# Fitting a helical minibinder to a translational machinery protein

A protein surface that mixes aromatic rings with acidic side chains and open backbone poses an awkward chemical problem. A binder has to shield the rings from water while leaving each polar group either solvated or hydrogen-bonded. Here that surface belonged to a translational machinery protein from Alphaproteobacteria, and the sequence may represent just one domain of it.

Target sequence: MSGHFHAVVWIDHHEARVFHFSASEADTIVVHPKDPVRHIHHKANSIGSGHASEDQEFLQNVTNALADAGAILVTGPANEKNVLVNHIAQHAPALKAKIQGVETLGHPTDGEVLALARKFFWEDHQEPPRVS

The starting point was a helical minibinder of 78 residues: SEAKRLKLAIREIFEEAWRIFIYLNRKNPSPELFREFQREFAKYFKKINKMDDIEEIIREFLKALREFLRLMIKLLSQ

Here is the predicted structure of the unmutated complex.
């Protein structure tokens, strides 16, 4: 789908915003969990794990949106980013190896997510001091 | 700086190499070559970003291109 090597996701309990990006371009995919208030058809066999099935579907959809990336930064304000990482570790271990960082980030604009990700991959988080 | 401008140009070329490899891999899939390309890409990308000397950057970039082309040829030859 996207021809960009790098991706970043910002994820909380309500949405995930996935960006596939280069220094100058970005493609955005927004993933939402199902809205239980609006959904009037519920399968009887989604017992006890109905909410868990929706969470798993949400996490899998985010995983699929990241699947073509070669390097991934995961961000979010709270624990959902860690839940996503665990989901990826269990269901897409090859993709887990491409996660290069997990960063706490409060409710940012899209531009703020992209700026953080561009800085992370091009500038400082994994860069040792240079020796002349 | 000239090093920063050179790195920006290199990043665009890396993005094109990635797009070409993805296209080729969709036509003739190899999970092993795909993983190898991703590793080489990430390795050279990180290494070049840490460099400041123009001649070193160019030499490393040429090594990266040779590896990318080698892997593309391997994919086409399977």
């Amino acid at each position: 789908m996207s021809g960009h090597f790098h991706a970043v996701v910002w994820i909380d309990h309500h949405e995930a915003r996935v960006f596939h990006f280069s220094a100058s371009e970005a493609d955005t995919i927004v993933v939402h969990p199902k809205d239980p208030v609006r959904h009037i058809h519920h399968k009887a066999n989604s017992i006890g794990s109905g909410h868990a099935s929706e969470d798993q579907e949400f996490l899998q959809n985010v995983t699929n949106a990241l699947a073509d990336a070669g390097a991934i930064l995961v961000t979010g304000p709270a624990n959902e980013k860690n839940v996503l990482v665990n989901h990826i570790a269990q269901h897409a271990p090859a993709l887990k190896a491409k996660i290069q960082g997990v960063e706490t980030l409060g409710h940012p604009t899209d531009g703020e997510v992209l700026a953080l990700a561009r800085k992370f991959f091009w500038e400082d988080h994994q860069e040792p001091p240079r020796v002349s | 700086s000239e090093a920063k401008r050179l790195k920006l140009a290199i990043r665009e070329i890396f993005e094109e190499a990635w797009r070409i490899f993805i296209y080729l891999n969709r036509k003739n899939p190899s999970p092993e070559l795909f993983r190898e390309f991703q590793r080489e890409f990430a390795k050279y990308f990180k290494k070049i970003n840490k460099m400041d000397d123009i001649e070193e950057i160019i030499r490393e970039f040429l090594k990266a291109l040779r590896e990318f082309l080698r892997l593309m040829i391997k994919l086409l030859s399977q």

All structures and binding outcomes described here came from computational prediction, and none was measured. Every replacement was made in the binder, on the best design up to that point, called the parent.

## Leu8→Ile + Lys50→Tyr

Leu8, in the first helix, had no consistent partner on the target, while Lys50, in the second, lay against target Glu127. The predicted effect of replacing both was negative. The binder could no longer be placed reliably, leaving no contacts to show which replacement was responsible.

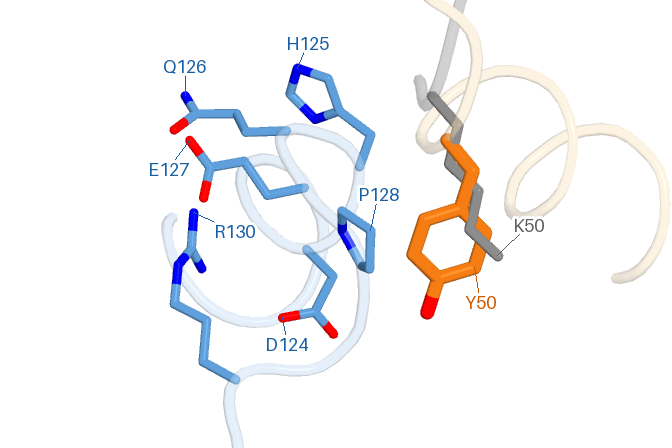
Lys50→Tyr, with the old side chain in gray, the new one in orange and target residues including Gln126, Glu127 and Pro128 in blue. Here and below, any dashes link polar atoms that lie close in one sampled model; only those that persist from model to model count as bonds in the text.

## Arg19→Ala + Ala42→Val

Arg19 in the first helix rested on target Gly3, and Ala42 in the second grazed target Phe5. This pair was expected to reduce affinity, and the binding geometry became uncertain. Losing arginine's reach and charge may have mattered, but its effect could not be separated from that of valine, a poor helix former.

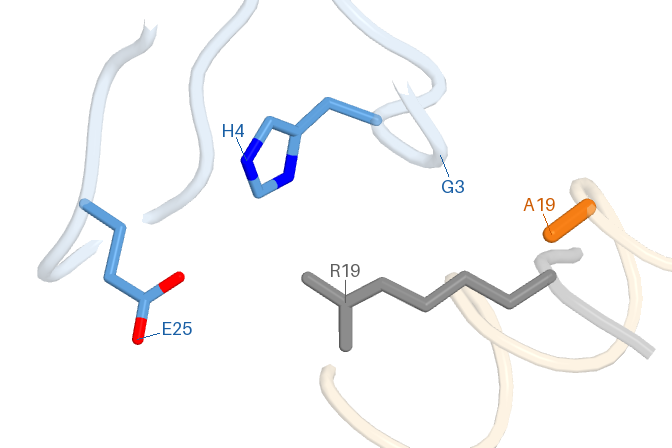
Arg19→Ala with target Gly3, His4 and Glu25.

## Lys7→Tyr + Lys50→Leu

Lys7 in the first helix made no lasting target contact, whereas Lys50 leaned on target Glu127. The prediction was again negative, with no dependable placement of the binder. Trading two lysines for largely nonpolar residues may have cost some attraction to the acidic groups around the site.

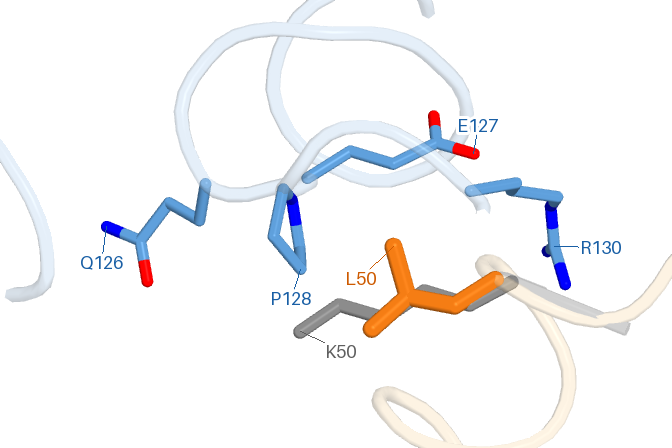
Lys50→Leu, superimposed on the parent's pose, with target Gln126, Glu127, Pro128 and Arg130.

## Phe41→Gly + Asp52→Asn

Phe41 in the second helix met the ring of target Phe5, and Asp52 sat in a loop without a regular partner. These replacements were expected to reduce affinity. No well-defined complex emerged. Glycine seemed the likelier cause, since it removes the aromatic contact and loosens a helix, but it was not tried alone.

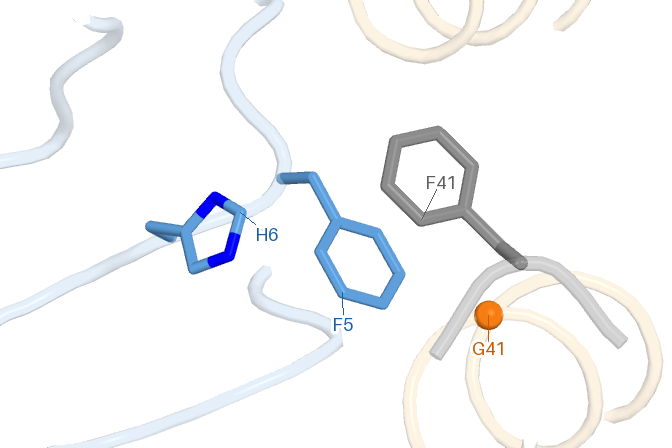
Phe41→Gly with target Phe5 and His6.

## Lys50→Asn

This design changed only the lysine that lay against target Glu127. The predicted effect was neutral, and the parent was retained. Asn50 found no steady partner, and binder Gln38 lost its contact with target Gly70. The contact between lysine and glutamate therefore appeared to contribute little.

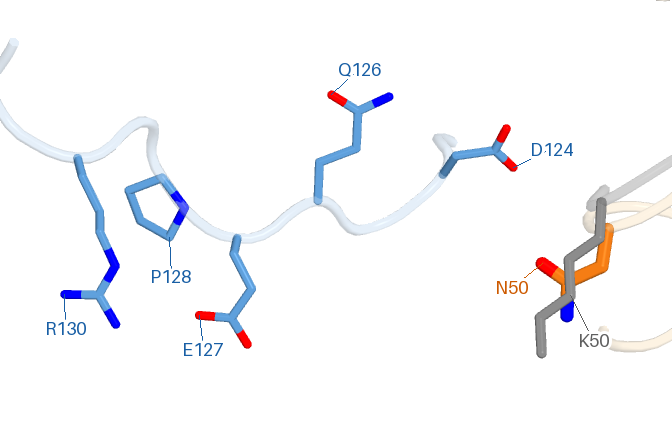
Lys50→Asn with target Asp124, Gln126, Glu127, Pro128 and Arg130.

## Arg26→Leu + Asn49→Asp

Arg26, late in the first helix, brushed target Met1 and Asp68, while Asn49 in the second helix sat against target Trp122. Together the replacements had a negative predicted effect, and the binder's position was unresolved. Both shifted its charge in the negative direction, plausibly a poor match for a site bordered by carboxylates.

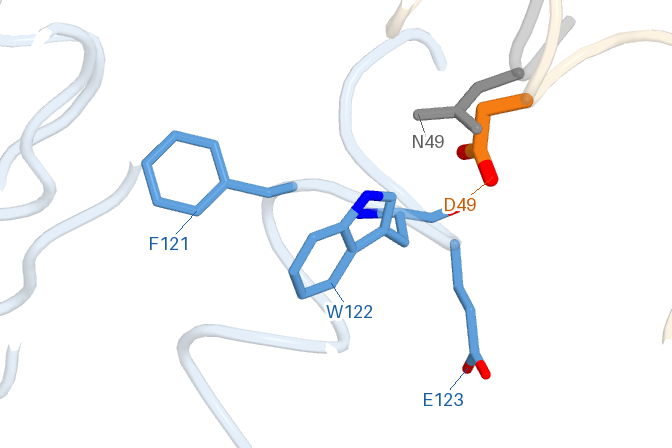
Asn49→Asp with target Phe121, Trp122 and Glu123.

## Arg11→Phe + Ile13→Ala

In the first helix, Arg11 lay on target Trp122, and Ile13 had no persistent target contact. The pair was expected to enhance affinity greatly, and this design became the parent.

Phe11 kept the contact with the tryptophan, Ala13 stayed out of the interface, and binder Asn49 gained a hydrogen bond to the backbone of target Trp122. A phenyl ring can cover an indole without the cost of desolvating a charge or ordering a long, flexible chain. That made Phe11 the more plausible contributor, although alanine may have helped by favoring the helix.

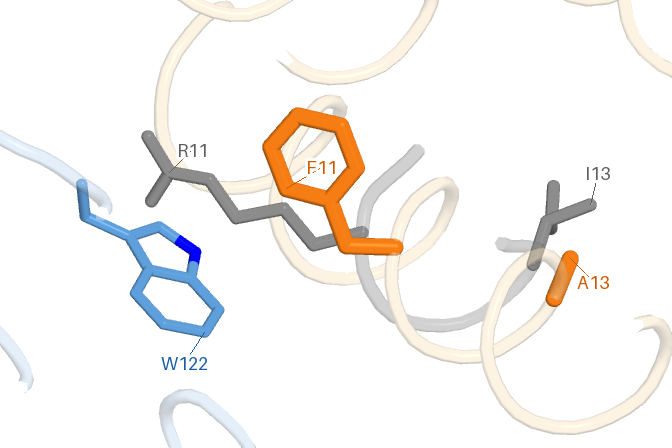
Arg11→Phe + Ile13→Ala with target Trp122.

## Phe11→Ile + Phe45→Tyr

Both phenylalanines touched target Trp122, and Phe45, from the second helix, also met target His6. The predicted effect was strongly negative, and no trustworthy arrangement of the complex remained. Isoleucine lacks a flat face to offer the indole, and the tyrosine hydroxyl may have been crowded or left unpaired. Either could have accounted for the loss.

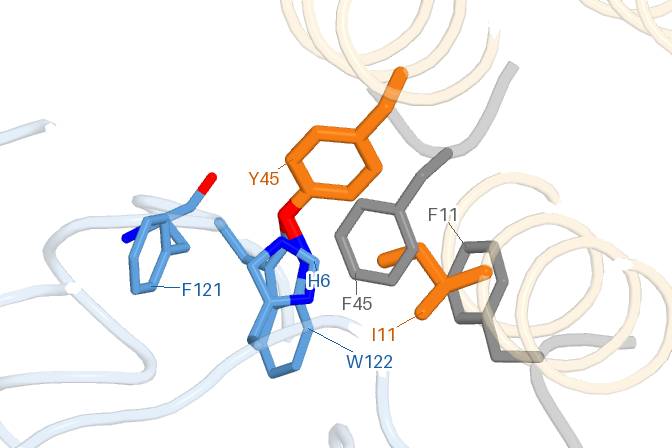
Phe11→Ile + Phe45→Tyr with target His6, Phe121 and Trp122.

## Arg19→Gly + Asn49→Asp

Arg19 contacted target Gly3, while Asn49 lay against target Trp122 and bonded to its backbone. Affinity was expected to fall. Gly19 hardly reached target Gly3, and Asp49 stayed on the tryptophan but bonded to the backbone of target Glu123 instead. A more flexible helix and a carboxylate beside an acidic stretch were both plausible penalties.

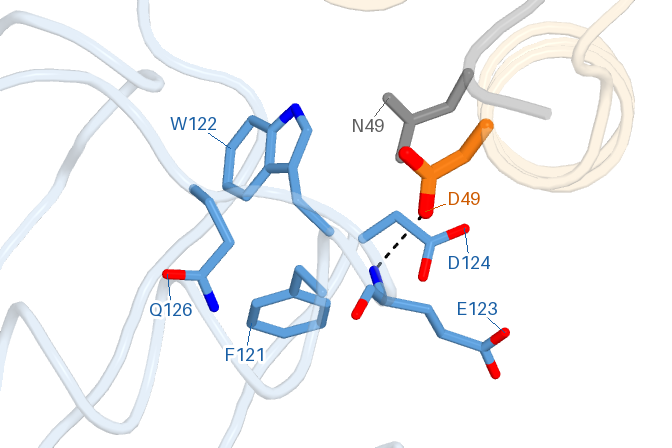
Asn49→Asp with target residues including Trp122, Glu123 and Asp124.

## Asn49→Ser

Here the asparagine bonded to the backbone of target Trp122 was shortened on its own. Predicted affinity was essentially unchanged, so the parent stayed. Ser49 only skimmed target Phe121 and Trp122, while binder Arg19 gained a salt bridge to target Glu25. Either the backbone bond was worth little or the new ion pair made up for it.

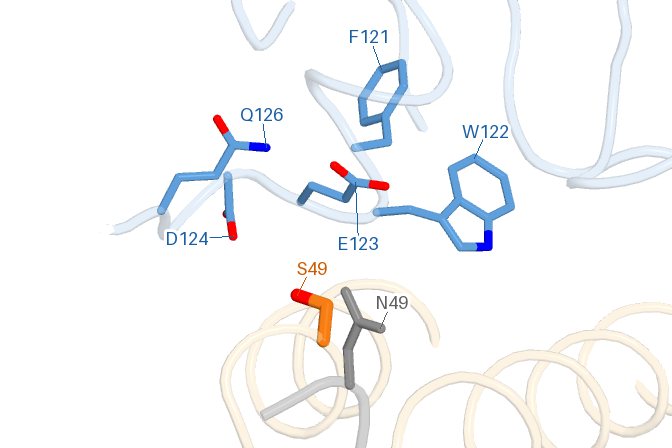
Asn49→Ser with target residues including Phe121, Trp122 and Glu123.

## Glu15→Leu + Phe41→Met

Glu15 in the first helix hydrogen-bonded to target His4 and the backbone of target Phe5, and also touched target Ser22. Phe41 lay against that same phenylalanine. The replacements were expected to reduce affinity sharply, and the binder had no settled position. Leucine cannot make glutamate's hydrogen bonds and methionine has no ring, so polar and aromatic recognition probably suffered together.

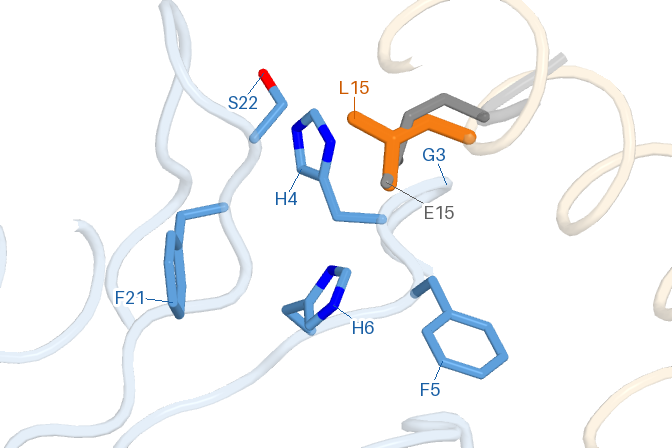
Glu15→Leu, superimposed on the parent's pose, with target residues including His4, Phe5 and Ser22.

## Glu15→Asp + Phe45→Ile

Glu15 bonded to the target's His4 and Phe5 backbone, while Phe45 spanned target His6 and Trp122. A large negative effect was predicted.

Asp15 kept the bond to target His4 and the contact with target Ser22 but lost the backbone bond. Ile45 touched target Phe5 in place of its former partners. Elsewhere, binder Glu12 and Trp18 bonded to the backbone of target Ser24 and Gly3, respectively, and binder Arg19 paired with target Glu25. These polar gains apparently could not offset the losses, among which the aromatic bridge at position 45 was a likely factor.

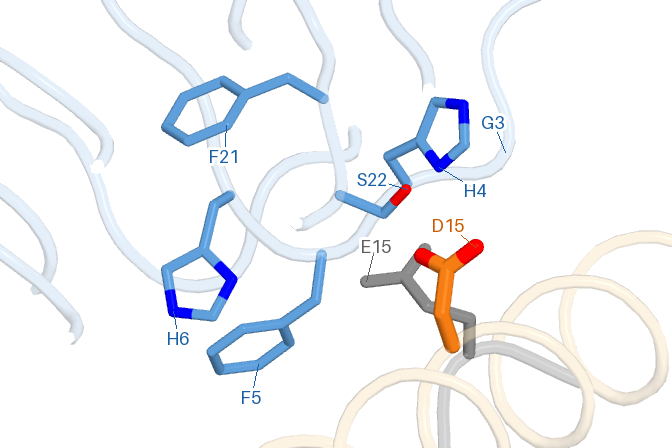
Glu15→Asp with target residues including His4, Phe5 and Ser22.

## Asn49→His

Histidine took the place of the asparagine that touched target Trp122 and bonded to its backbone. The predicted effect was negative. His49 remained against the tryptophan without the hydrogen bond. Since serine had given up that bond at no net cost, the bulk of the imidazole may have been the added difficulty.

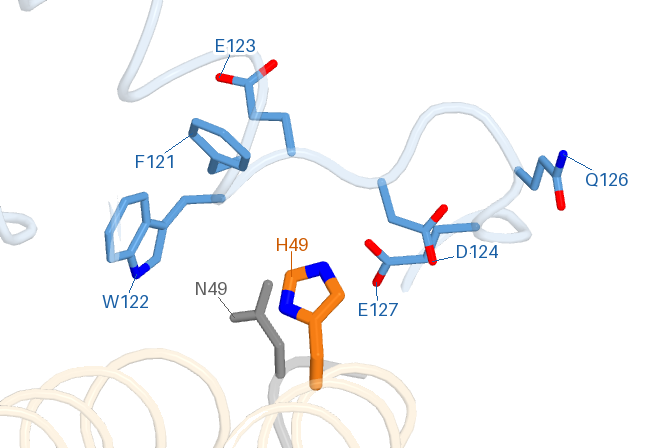
Asn49→His with target residues including Phe121, Trp122 and Glu123.

## Ala42→Leu

The methyl group of Ala42 only just reached target Phe5. Extending it to leucine was expected to enhance affinity, and the replacement was carried forward.

Leu42 settled against the ring, binder Trp18 gained a hydrogen bond to the backbone of target His4, and binder Lys46 gained one to target Gln100. Leucine probably filled space that alanine had left open. The valine tried earlier was shorter and less suited to a helix, though that design had also lost Arg19.

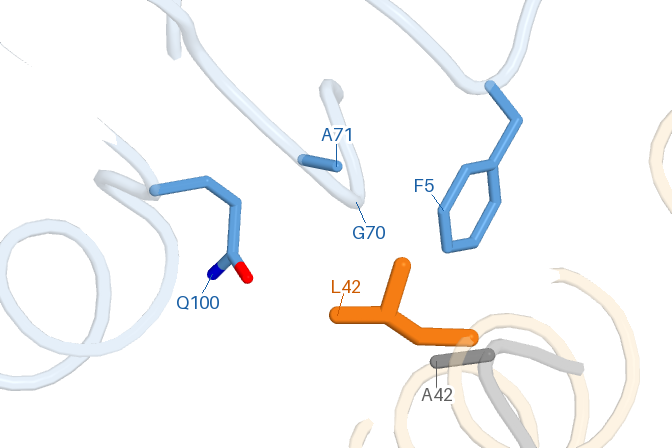
Ala42→Leu with target Phe5, Gly70, Ala71 and Gln100.

## Phe11→Asn + Arg26→Trp

Phe11 covered target Trp122, and Arg26 made glancing contact with target Met1. The prediction was strongly negative, and the mode of binding could not be defined. A small polar amide would be a poor cover for the indole, consistent with a preference for a ring at position 11, although the bulky Trp26 may also have interfered.

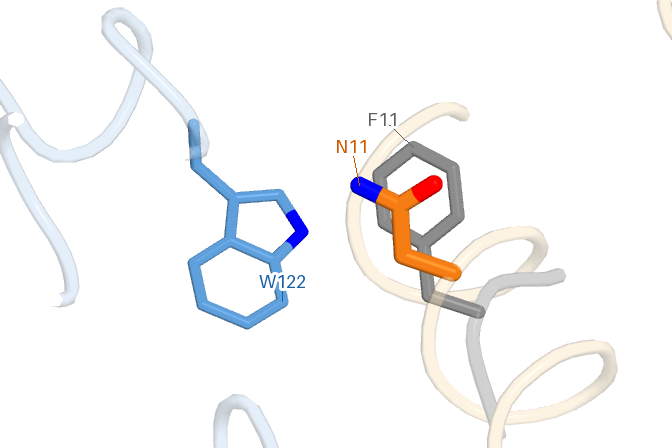
Phe11→Asn with target Trp122.

## Glu15→Asp + Phe41→Tyr

In the parent, Glu15 engaged the target's His4, Ser22 and Phe5 backbone, and Phe41 rested on target Phe5. The predicted effect was positive, making this design the new parent.

Asp15 held on to target His4 and Ser22, though it lost the backbone bond and sat near the like charge of target Glu25. Tyr41 preserved the ring contact. Binder Arg19 now bonded to target His4 and formed a salt bridge with target Glu25, perhaps easing the repulsion, and binder Phe34 met target Asp68. Neither replacement could be credited alone, but the tolerance for aspartate here pointed to Ile45 as the main liability in the earlier Asp15 design.

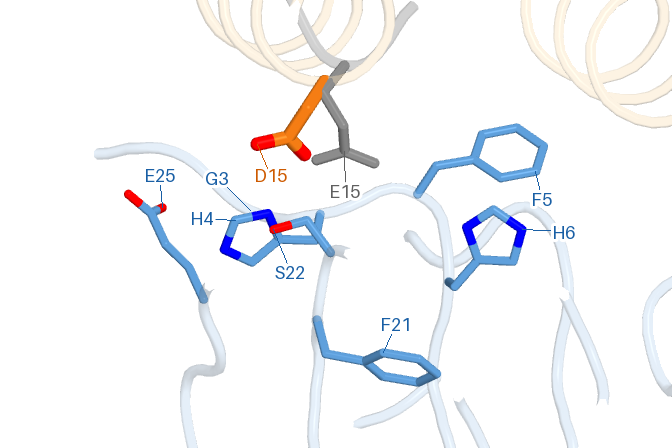
Glu15→Asp with target residues including His4, Ser22 and Glu25.

## Arg19→Asn + Asn49→Asp

Arg19 linked target His4 and Glu25, while Asn49 bonded to the backbone of target Phe121 and Trp122. Replacing them was expected to reduce affinity substantially.

Asn19 merely grazed target Gly3. Asp49 touched target Trp122 and Glu123 and bonded to the latter's backbone, but lay close to the carboxylates of target Glu123 and Asp124. Binder Lys4 picked up a contact with that aspartate, whereas binder Asp15 left target Ser22, and binder Trp18 and Arg26 lost their bonds to the target backbone. Charge complementarity had probably worsened at both replaced positions.

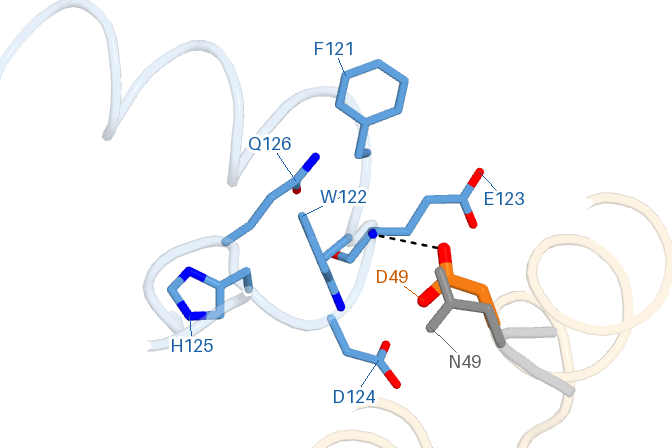
Asn49→Asp with target residues including Phe121, Trp122, Glu123 and Asp124.

## Arg11→Phe + Ile13→Ala + Glu15→Asp + Phe41→Tyr + Ala42→Leu

The best design overall combined these replacements. Its interface was modelled with confidence, and its predicted binding was far better than that of the starting design.

Final sequence: SEAKRLKLAIFEAFDEAWRIFIYLNRKNPSPELFREFQREYLKYFKKINKMDDIEEIIREFLKALREFLRLMIKLLSQ

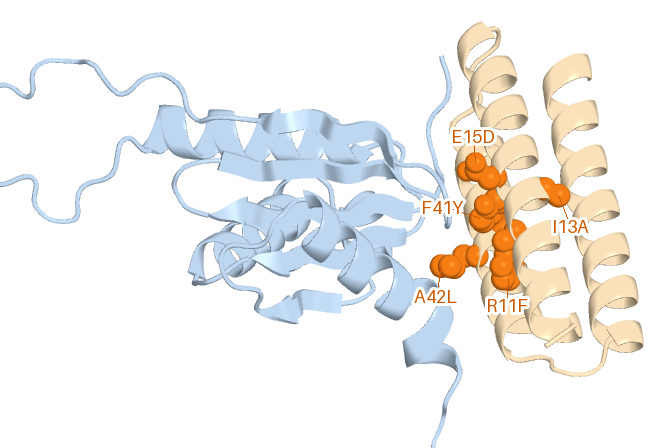
The final complex, with the target in pale blue, the binder in pale orange and side chains that differ from the start as orange spheres.

The predictions favored nonpolar cover for the target's Trp122 and Phe5. Phenylalanines at binder positions 11 and 45 suited the tryptophan, with Phe45 also reaching target His6 and Phe121. Around target Phe5, the preferred set was Trp18, an aromatic ring at 41 and leucine at 42.

The favored polar partners were a carboxylate at binder position 15 for target His4, arginine at 19 for target His4 and Glu25, and a small neutral residue, asparagine or serine, at 49. Binder Gln38 bonded to target Lys98 and the backbone of target Asp68 and Ala69, though, like Trp18, it was never varied.

The predictions disfavored histidine at 49. They also went against designs that put aspartate there, shortened Arg19, made position 15 nonpolar or removed the ring at 11, 41 or 45, although each of those lessons rested on paired replacements.